Side-chain changes in a minibinder against sigma70

The target is an RNA polymerase sigma70 factor from Bacteroidota, one of the proteins that direct bacterial polymerase to promoters. The site is mostly helical, with several loops, and mixes hydrophobic and charged side chains.

Target sequence: MEEQLFLKNINANKGIILKIVNLYADDSEDRKDLYQEIIYQAWKAVQGFKGEAKFSTWLYKISLNVSLTYLGKLKKHVKTFKNISIPAYEMPKELSERSDRLYRAIRQLNEVDRGLIMLHLDGYDNASISEITGITKNNAGVKLYRIKQQLTDILNKK

Starting minibinder, 69 residues: MTREEVEKLARKAIKLFYSGQSLNTEAGKKKFKKAFEIIEELEGYPYSKLIIEDAKMKVLLERFEKYLQ

Folding the sequences together gives this model.
Amino acid sequence: MEEQLFLKNINANKGIILKIVNLYADDSEDRKDLYQEIIYQAWKAVQGFKGEAKFSTWLYKISLNVSLTYLGKLKKHVKTFKNISIPAYEMPKELSERSDRLYRAIRQLNEVDRGLIMLHLDGYDNASISEITGITKNNAGVKLYRIKQQLTDILNKK
Amino acid sequence: MTREEVEKLARKAIKLFYSGQSLNTEAGKKKFKKAFEIIEELEGYPYSKLIIEDAKMKVLLERFEKYLQ
């Protein structure tokens, strides 16, 4: 895939990356580093991308894998690479406040469960979640039920 | 196109995208392809990227509220 086409696909799907970095990195510098790392790893892997219909699914898998690796290496510095700049991204204030409530609740979940709920909310069924994450289809269902109870408790706490 | 028409198409495209997220189904692939065609057509409209991102977040929040019900 040529660089211009790759960047076009990234821009069309940057919301996947932004959602994931917001879940796995707490401060703006770490979010920028993680964003750059995801794009860098996606660019390195794009030669192996053979699926035409699901660039978003492929990018989702890379974003989650990189983010989980990033957190598992808390003592390791993430290096920023020069080939891709971070795009500016802002939401209307109302949506930002509603989305902040969602993300604050999800961040209280453990790292694996954060990925599961985001995949579920983005329309992936348990079979697809299993393929993306390596968690069994049955276990994904059990975890999503437990996550529902946890998030209900978090959001009802006033 | 009017701003309202662009918003309606963006929402339609996002809903098609989410309904097509199931892997390896022919119906899902068709919905996903249609969603991308709509998004690409909208790229020429002013502020279309922001409108599409707003639609994505609105649909996400609706799905989250439904999941908690």

All structures and binding effects here are computed, not measured. Each variant is made from, and compared with, the parent sequence, meaning the best design so far.

The first variant puts threonine in place of Phe17 in the binder's first helix and isoleucine in place of Arg63 in its third. The starting design has no reliable placement on the target, so their contacts are unknown. The predicted effect is negative, with no trustworthy structure to explain it.

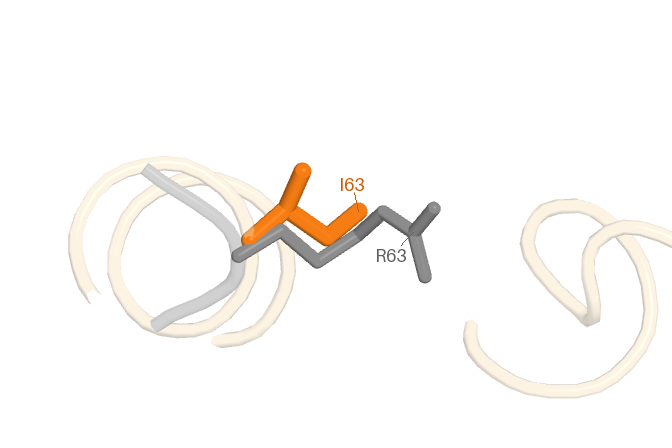
Isoleucine (orange) in place of Arg63 (gray), with the parent overlaid on the variant; target residues, blue elsewhere, are too distant to appear. Here and below, any dashes link polar atoms that lie close in one sampled model; the text follows the consensus of the predictions, so the two can differ.

Next comes leucine in place of Phe64, in the third helix. The modelled interaction gets weaker. The side chain is smaller, but without a dependable pose I cannot say what it loses.

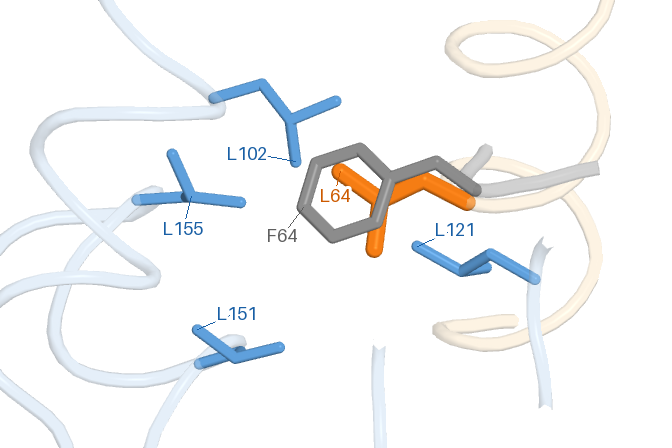
Leucine in place of Phe64, near target Leu102, Leu121, Leu151 and Leu155.

Isoleucine in place of Leu23, in a binder loop, comes with alanine in place of Leu61, in the third helix. The pair is computed to be unfavorable, and the binder's position stays uncertain.

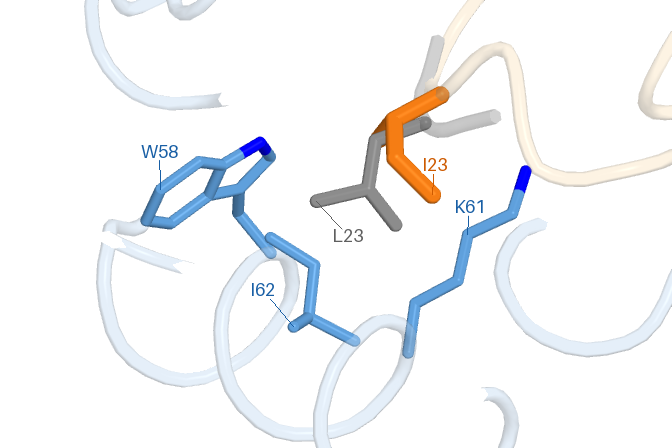
Isoleucine in place of Leu23, parent overlaid on variant, near target Trp58, Lys61 and Ile62.

Lysine in place of Glu65 reverses a charge on the third helix. This is predicted to weaken binding, again with no reliable contacts to interpret.

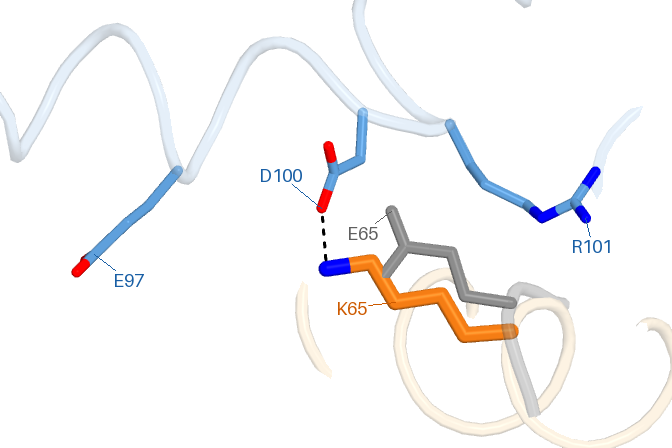
Lysine in place of Glu65, parent overlaid on variant, near target Glu97, Asp100 and Arg101.

Now take tyrosine in place of Ser22, in the loop, and glutamate in place of Phe32, in the second helix. The modelled interaction gets much stronger, and this becomes the parent sequence. A defined pose emerges, with Tyr22 against target Ser128 and Glu32 grazing target Lys54. An acid may suit that lysine better than phenylalanine does, but this variant cannot separate the two changes.

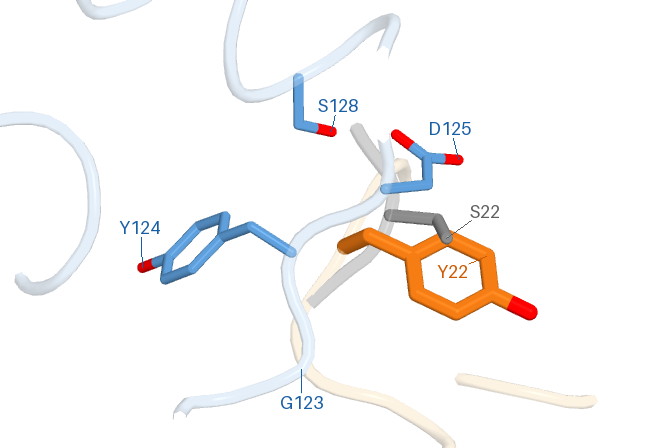
Tyrosine in place of Ser22, near target Gly123, Tyr124, Asp125 and Ser128.

On the third helix, tryptophan goes in place of Asp54 and tyrosine in place of Leu61. The aspartate hydrogen-bonds to target Tyr89 and touches Pro92 and Leu95, while the leucine lies against target Arg98 and Leu102. The predicted effect is strongly negative, and the pose becomes uncertain. Either ring could crowd a surface that fits smaller side chains.

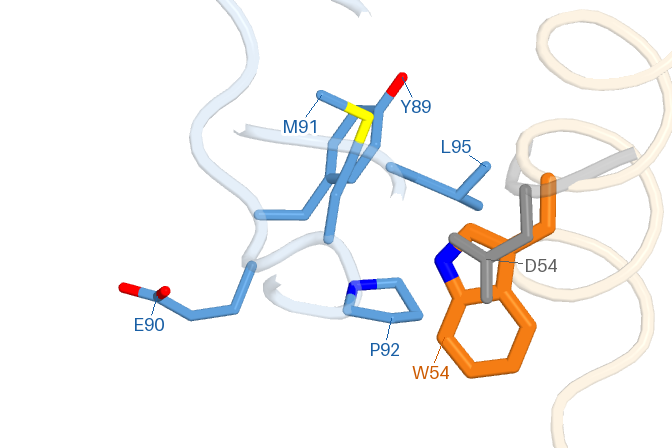
Tryptophan in place of Asp54, near target Tyr89, Pro92 and Leu95.

Another variant has phenylalanine in place of Gln21 and alanine in place of Glu65. Gln21, ending the first helix, brushes target Lys54, Thr57 and Tyr124, and Glu65 forms a salt bridge with target Arg98. This is computed to be highly unfavorable, leaving no settled placement. Alanine cannot make the bridge, though losing the polar glutamine may also matter.

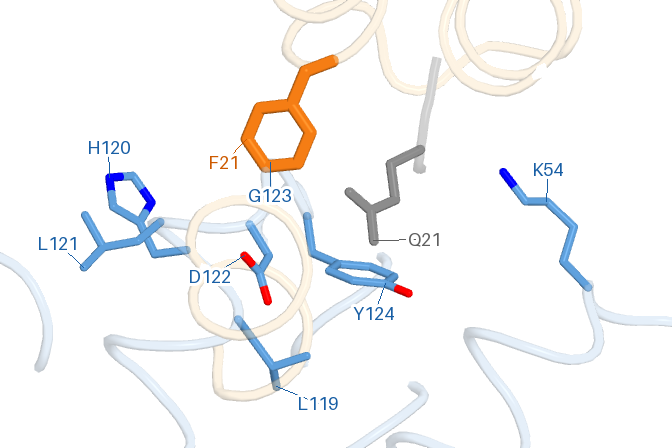
Phenylalanine in place of Gln21, overlaid on the parent's pose, near target Lys54, Gly123 and Tyr124.

Near the binder's C terminus, leucine in place of Tyr67 accompanies glutamate in place of Leu68. The tyrosine nestles among target Ile117, His120, Ile147 and Lys148 and hydrogen-bonds to the backbone of Leu144 and Lys148. Binder Leu68 skims target Lys148, Leu151, Thr152 and Leu155. Predicted binding weakens sharply, and the pose is no longer dependable. Losing the tyrosine's bonds and bringing charge near target leucines are both plausible costs.

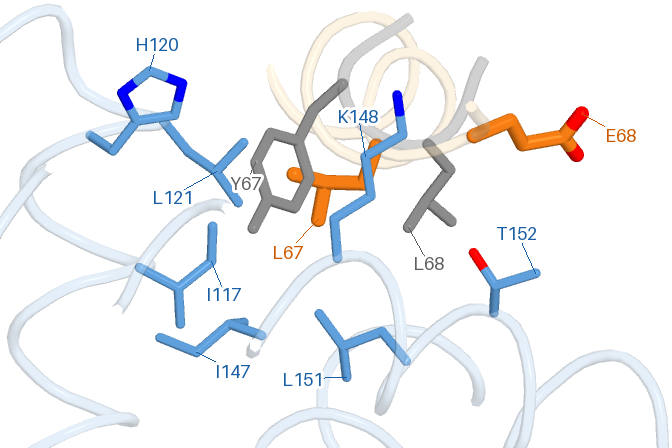
Leucine in place of Tyr67 and glutamate in place of Leu68, overlaid on the parent's pose, near target His120, Lys148 and Leu151.

Glutamine in place of Leu61 and tyrosine in place of Glu65 alter both the packing and the salt bridge at target Arg98. The modelled interaction gets weaker. Gln61 hydrogen-bonds to that arginine's backbone, and Tyr65 just reaches target Arg101 and Leu155. The binder's loop region gains contacts with target Lys54 and Tyr124, but its Glu53 and Asp54 lose some around target Tyr89 and Pro92. The gains apparently do not repay a looser third helix.

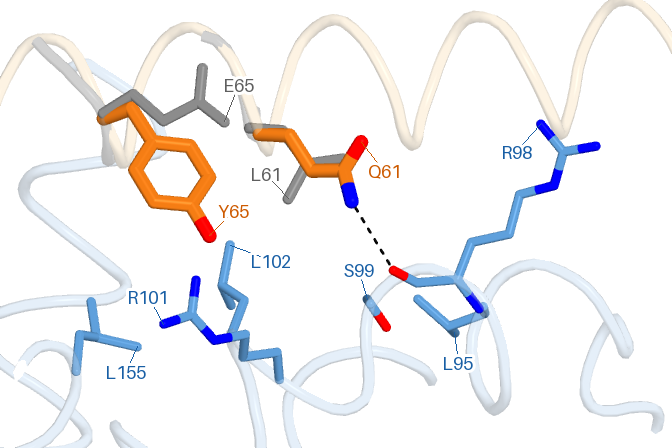
Glutamine in place of Leu61 and tyrosine in place of Glu65, near target Arg98, Arg101 and Leu102.

Glycine in place of Lys58, which rests on target Leu95, is paired with valine in place of Tyr67, the ring beside target His120. The predicted effect is very negative, with no reliable pose. Glycine tends to destabilize helices, and valine lacks tyrosine's reach and hydroxyl, so either could be responsible.

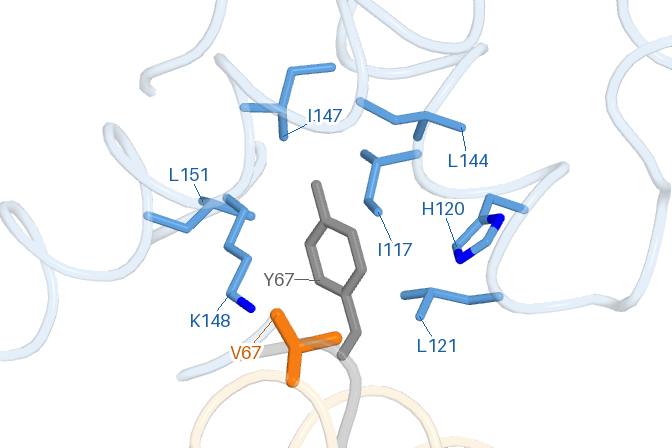
Valine in place of Tyr67, overlaid on the parent's pose, near target Ile117, His120 and Ile147.

The next variant has glutamine in place of Glu32, beside target Lys54, and valine in place of Leu60, which meets target Met118 and Leu121 from the third helix. It is predicted to weaken binding greatly, and its placement is unclear. The cause could be the lost charge, the shorter hydrophobic side chain, or both.

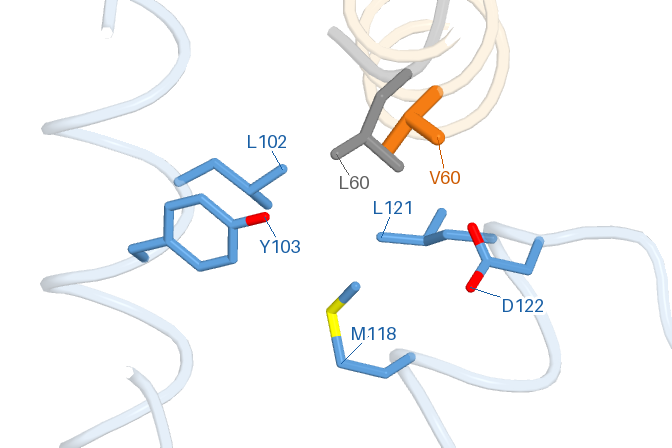
Valine in place of Leu60, near target Tyr103, Met118 and Leu121.

Phenylalanine in place of Tyr18, a first-helix residue lightly touching target Asp122 and Gly123, comes with histidine in place of Tyr67, which bonds to the target backbone. The modelled interaction gets far weaker and the pose is unresolved. Keeping rings at both positions seems insufficient, perhaps because a hydroxyl is needed.

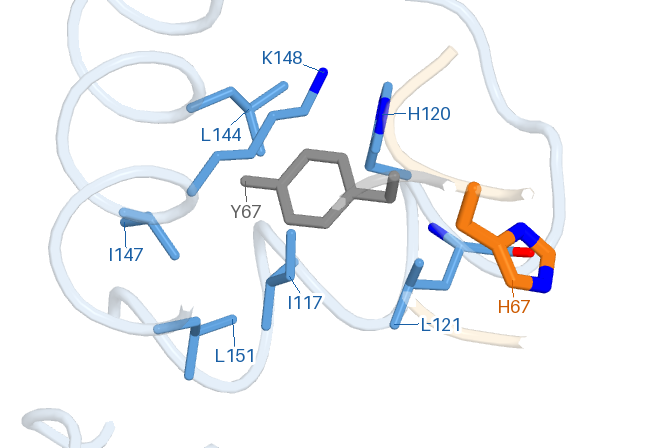
Histidine in place of Tyr67, near target His120, Leu144 and Lys148.

Consider phenylalanine in place of Leu23, which has no steady target contact, with proline in place of Leu61, against target Arg98 and Leu102. The combination is computed to be very unfavorable and cannot be placed reliably. I suspect proline distorts the third helix, although its effect is not isolated.

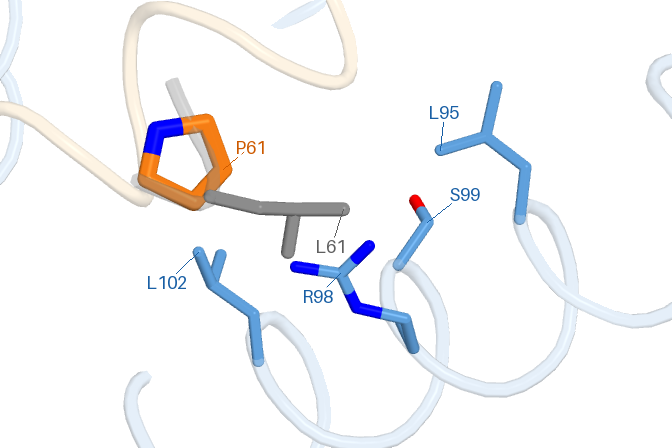
Proline in place of Leu61, overlaid on the parent's pose, near target Arg98 and Leu102.

Arginine in place of Glu32 changes only the residue grazing target Lys54. The predicted effect is negative. Two positive charges now sit close together, so repulsion is a likely reason. Binder Gln21 and Tyr22 gain contacts, while Tyr67 loses its contact with target Ile147.

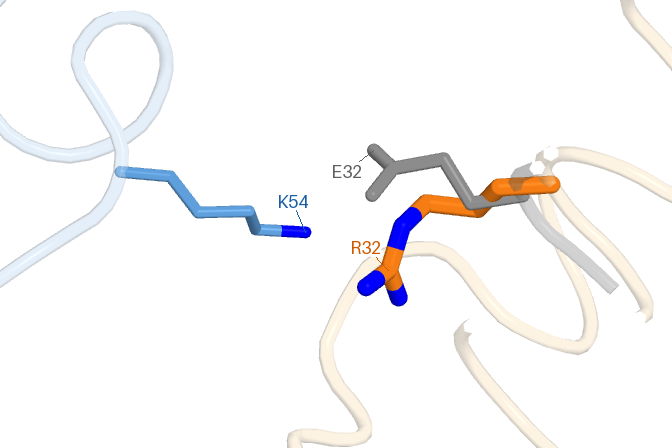
Arginine in place of Glu32, near target Lys54.

Leucine in place of Phe64 recurs, now in a parent sequence where the ring sits among target Leu102, Ile106, Leu121 and Leu155. The modelled interaction gets much weaker, and the pose loses definition. Leucine is hydrophobic too, so this patch probably needs the ring's size and shape.

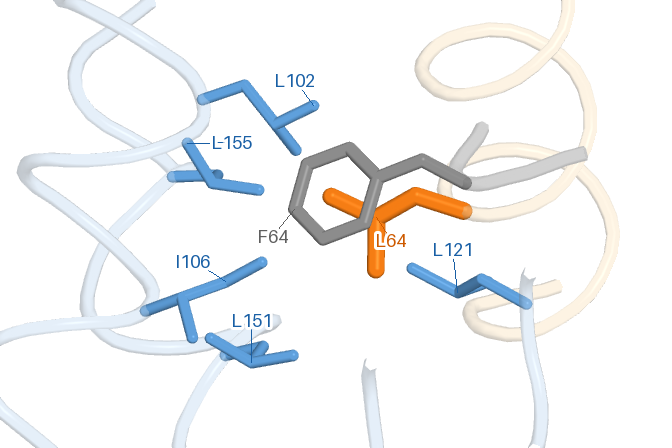
Leucine in place of Phe64, near target Leu102, Ile106, Leu121 and Leu155.

Aspartate goes in place of Asn24, a loop residue brushing target Glu52 and Lys54, and glutamate in place of Leu50, a third-helix residue against target Tyr89. This is predicted to strengthen binding, and both changes are carried forward. Asp24 still brushes Glu52, Glu50 still meets Tyr89, and binder Gln21 gains a hydrogen bond to target Tyr124. That bond may help, but the changed residues' own contacts explain little.

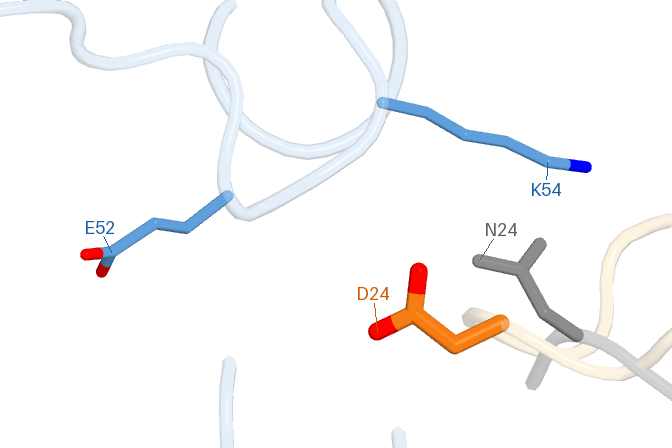
Aspartate in place of Asn24, near target Glu52 and Lys54.

Phenylalanine in place of Leu68 enlarges the side chain skimming target Lys148, Leu151, Thr152 and Leu155. It is computed to be strongly unfavorable, with no dependable pose. There may be no room for a ring despite the light contact.

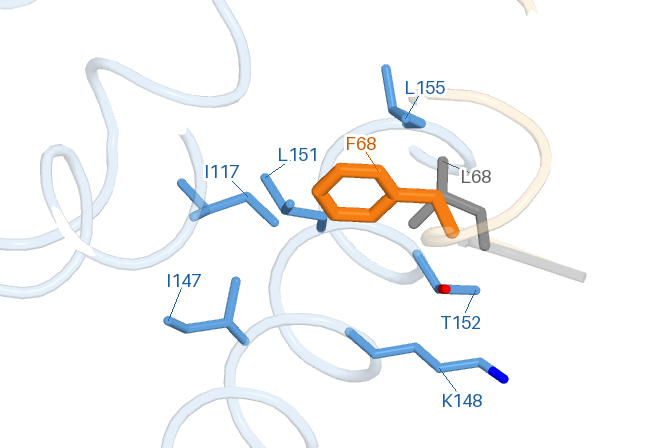
Phenylalanine in place of Leu68, overlaid on the parent's pose, near target Lys148, Leu151 and Leu155.

Serine in place of Tyr22, which now lies against target Asp125, restores the starting residue. The predicted effect is strongly positive, and the change is kept. Serine retains that contact, while binder Thr25 gains a hydrogen bond to the backbone of target Glu52 and touches Ala53, and binder Lys29 settles against target Lys54. The smaller residue may let the second helix seat more closely. This hints that Glu32 drove the earlier paired gain, though the surrounding sequence has since changed.

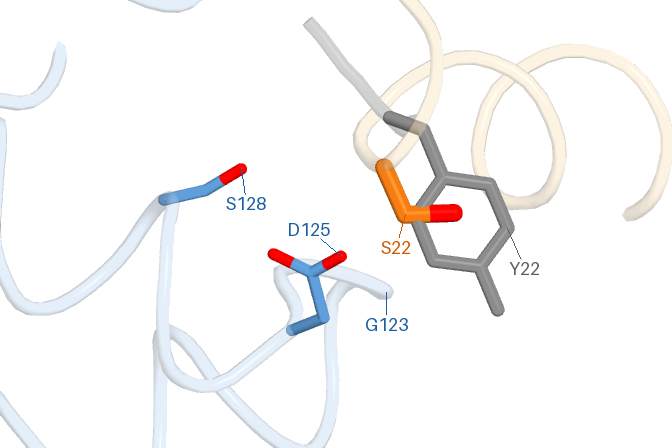
Serine in place of Tyr22, near target Gly123, Asp125 and Ser128.

That variant is the best overall, with a confidently modelled interface and far stronger predicted binding than the start. It carries aspartate in place of Asn24, glutamate in place of Phe32 and glutamate in place of Leu50.

Final sequence: MTREEVEKLARKAIKLFYSGQSLDTEAGKKKEKKAFEIIEELEGYPYSKEIIEDAKMKVLLERFEKYLQ

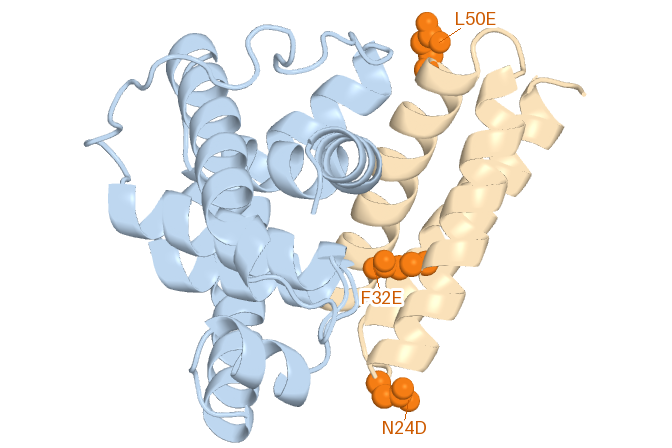
The final complex, with the target pale blue, the binder pale orange and side chains differing from the start as orange spheres.

The predictions favor a binder whose third helix lays Met57, Leu60, Leu61 and Phe64 along the target's hydrophobic surface around Leu95, Leu102 and Leu121. Single changes support phenylalanine over leucine at binder position 64, and the reverse at 68. Paired changes suggest, less directly, keeping Tyr67 for its packing and backbone bonds, Glu65 opposite target Arg98, and Asp54 beside target Tyr89.

Toward the target's loops, the predictions favor small or polar binder residues: serine at 22, an acid at 32 near target Lys54 and Ser56, and probably glutamine at 21. The acids at 24 and 50 are supported only as a pair. The things to avoid are positive charge at 32, bulky rings at 22 or 68, a smaller side chain at 64, and probably glycine or proline within the third helix.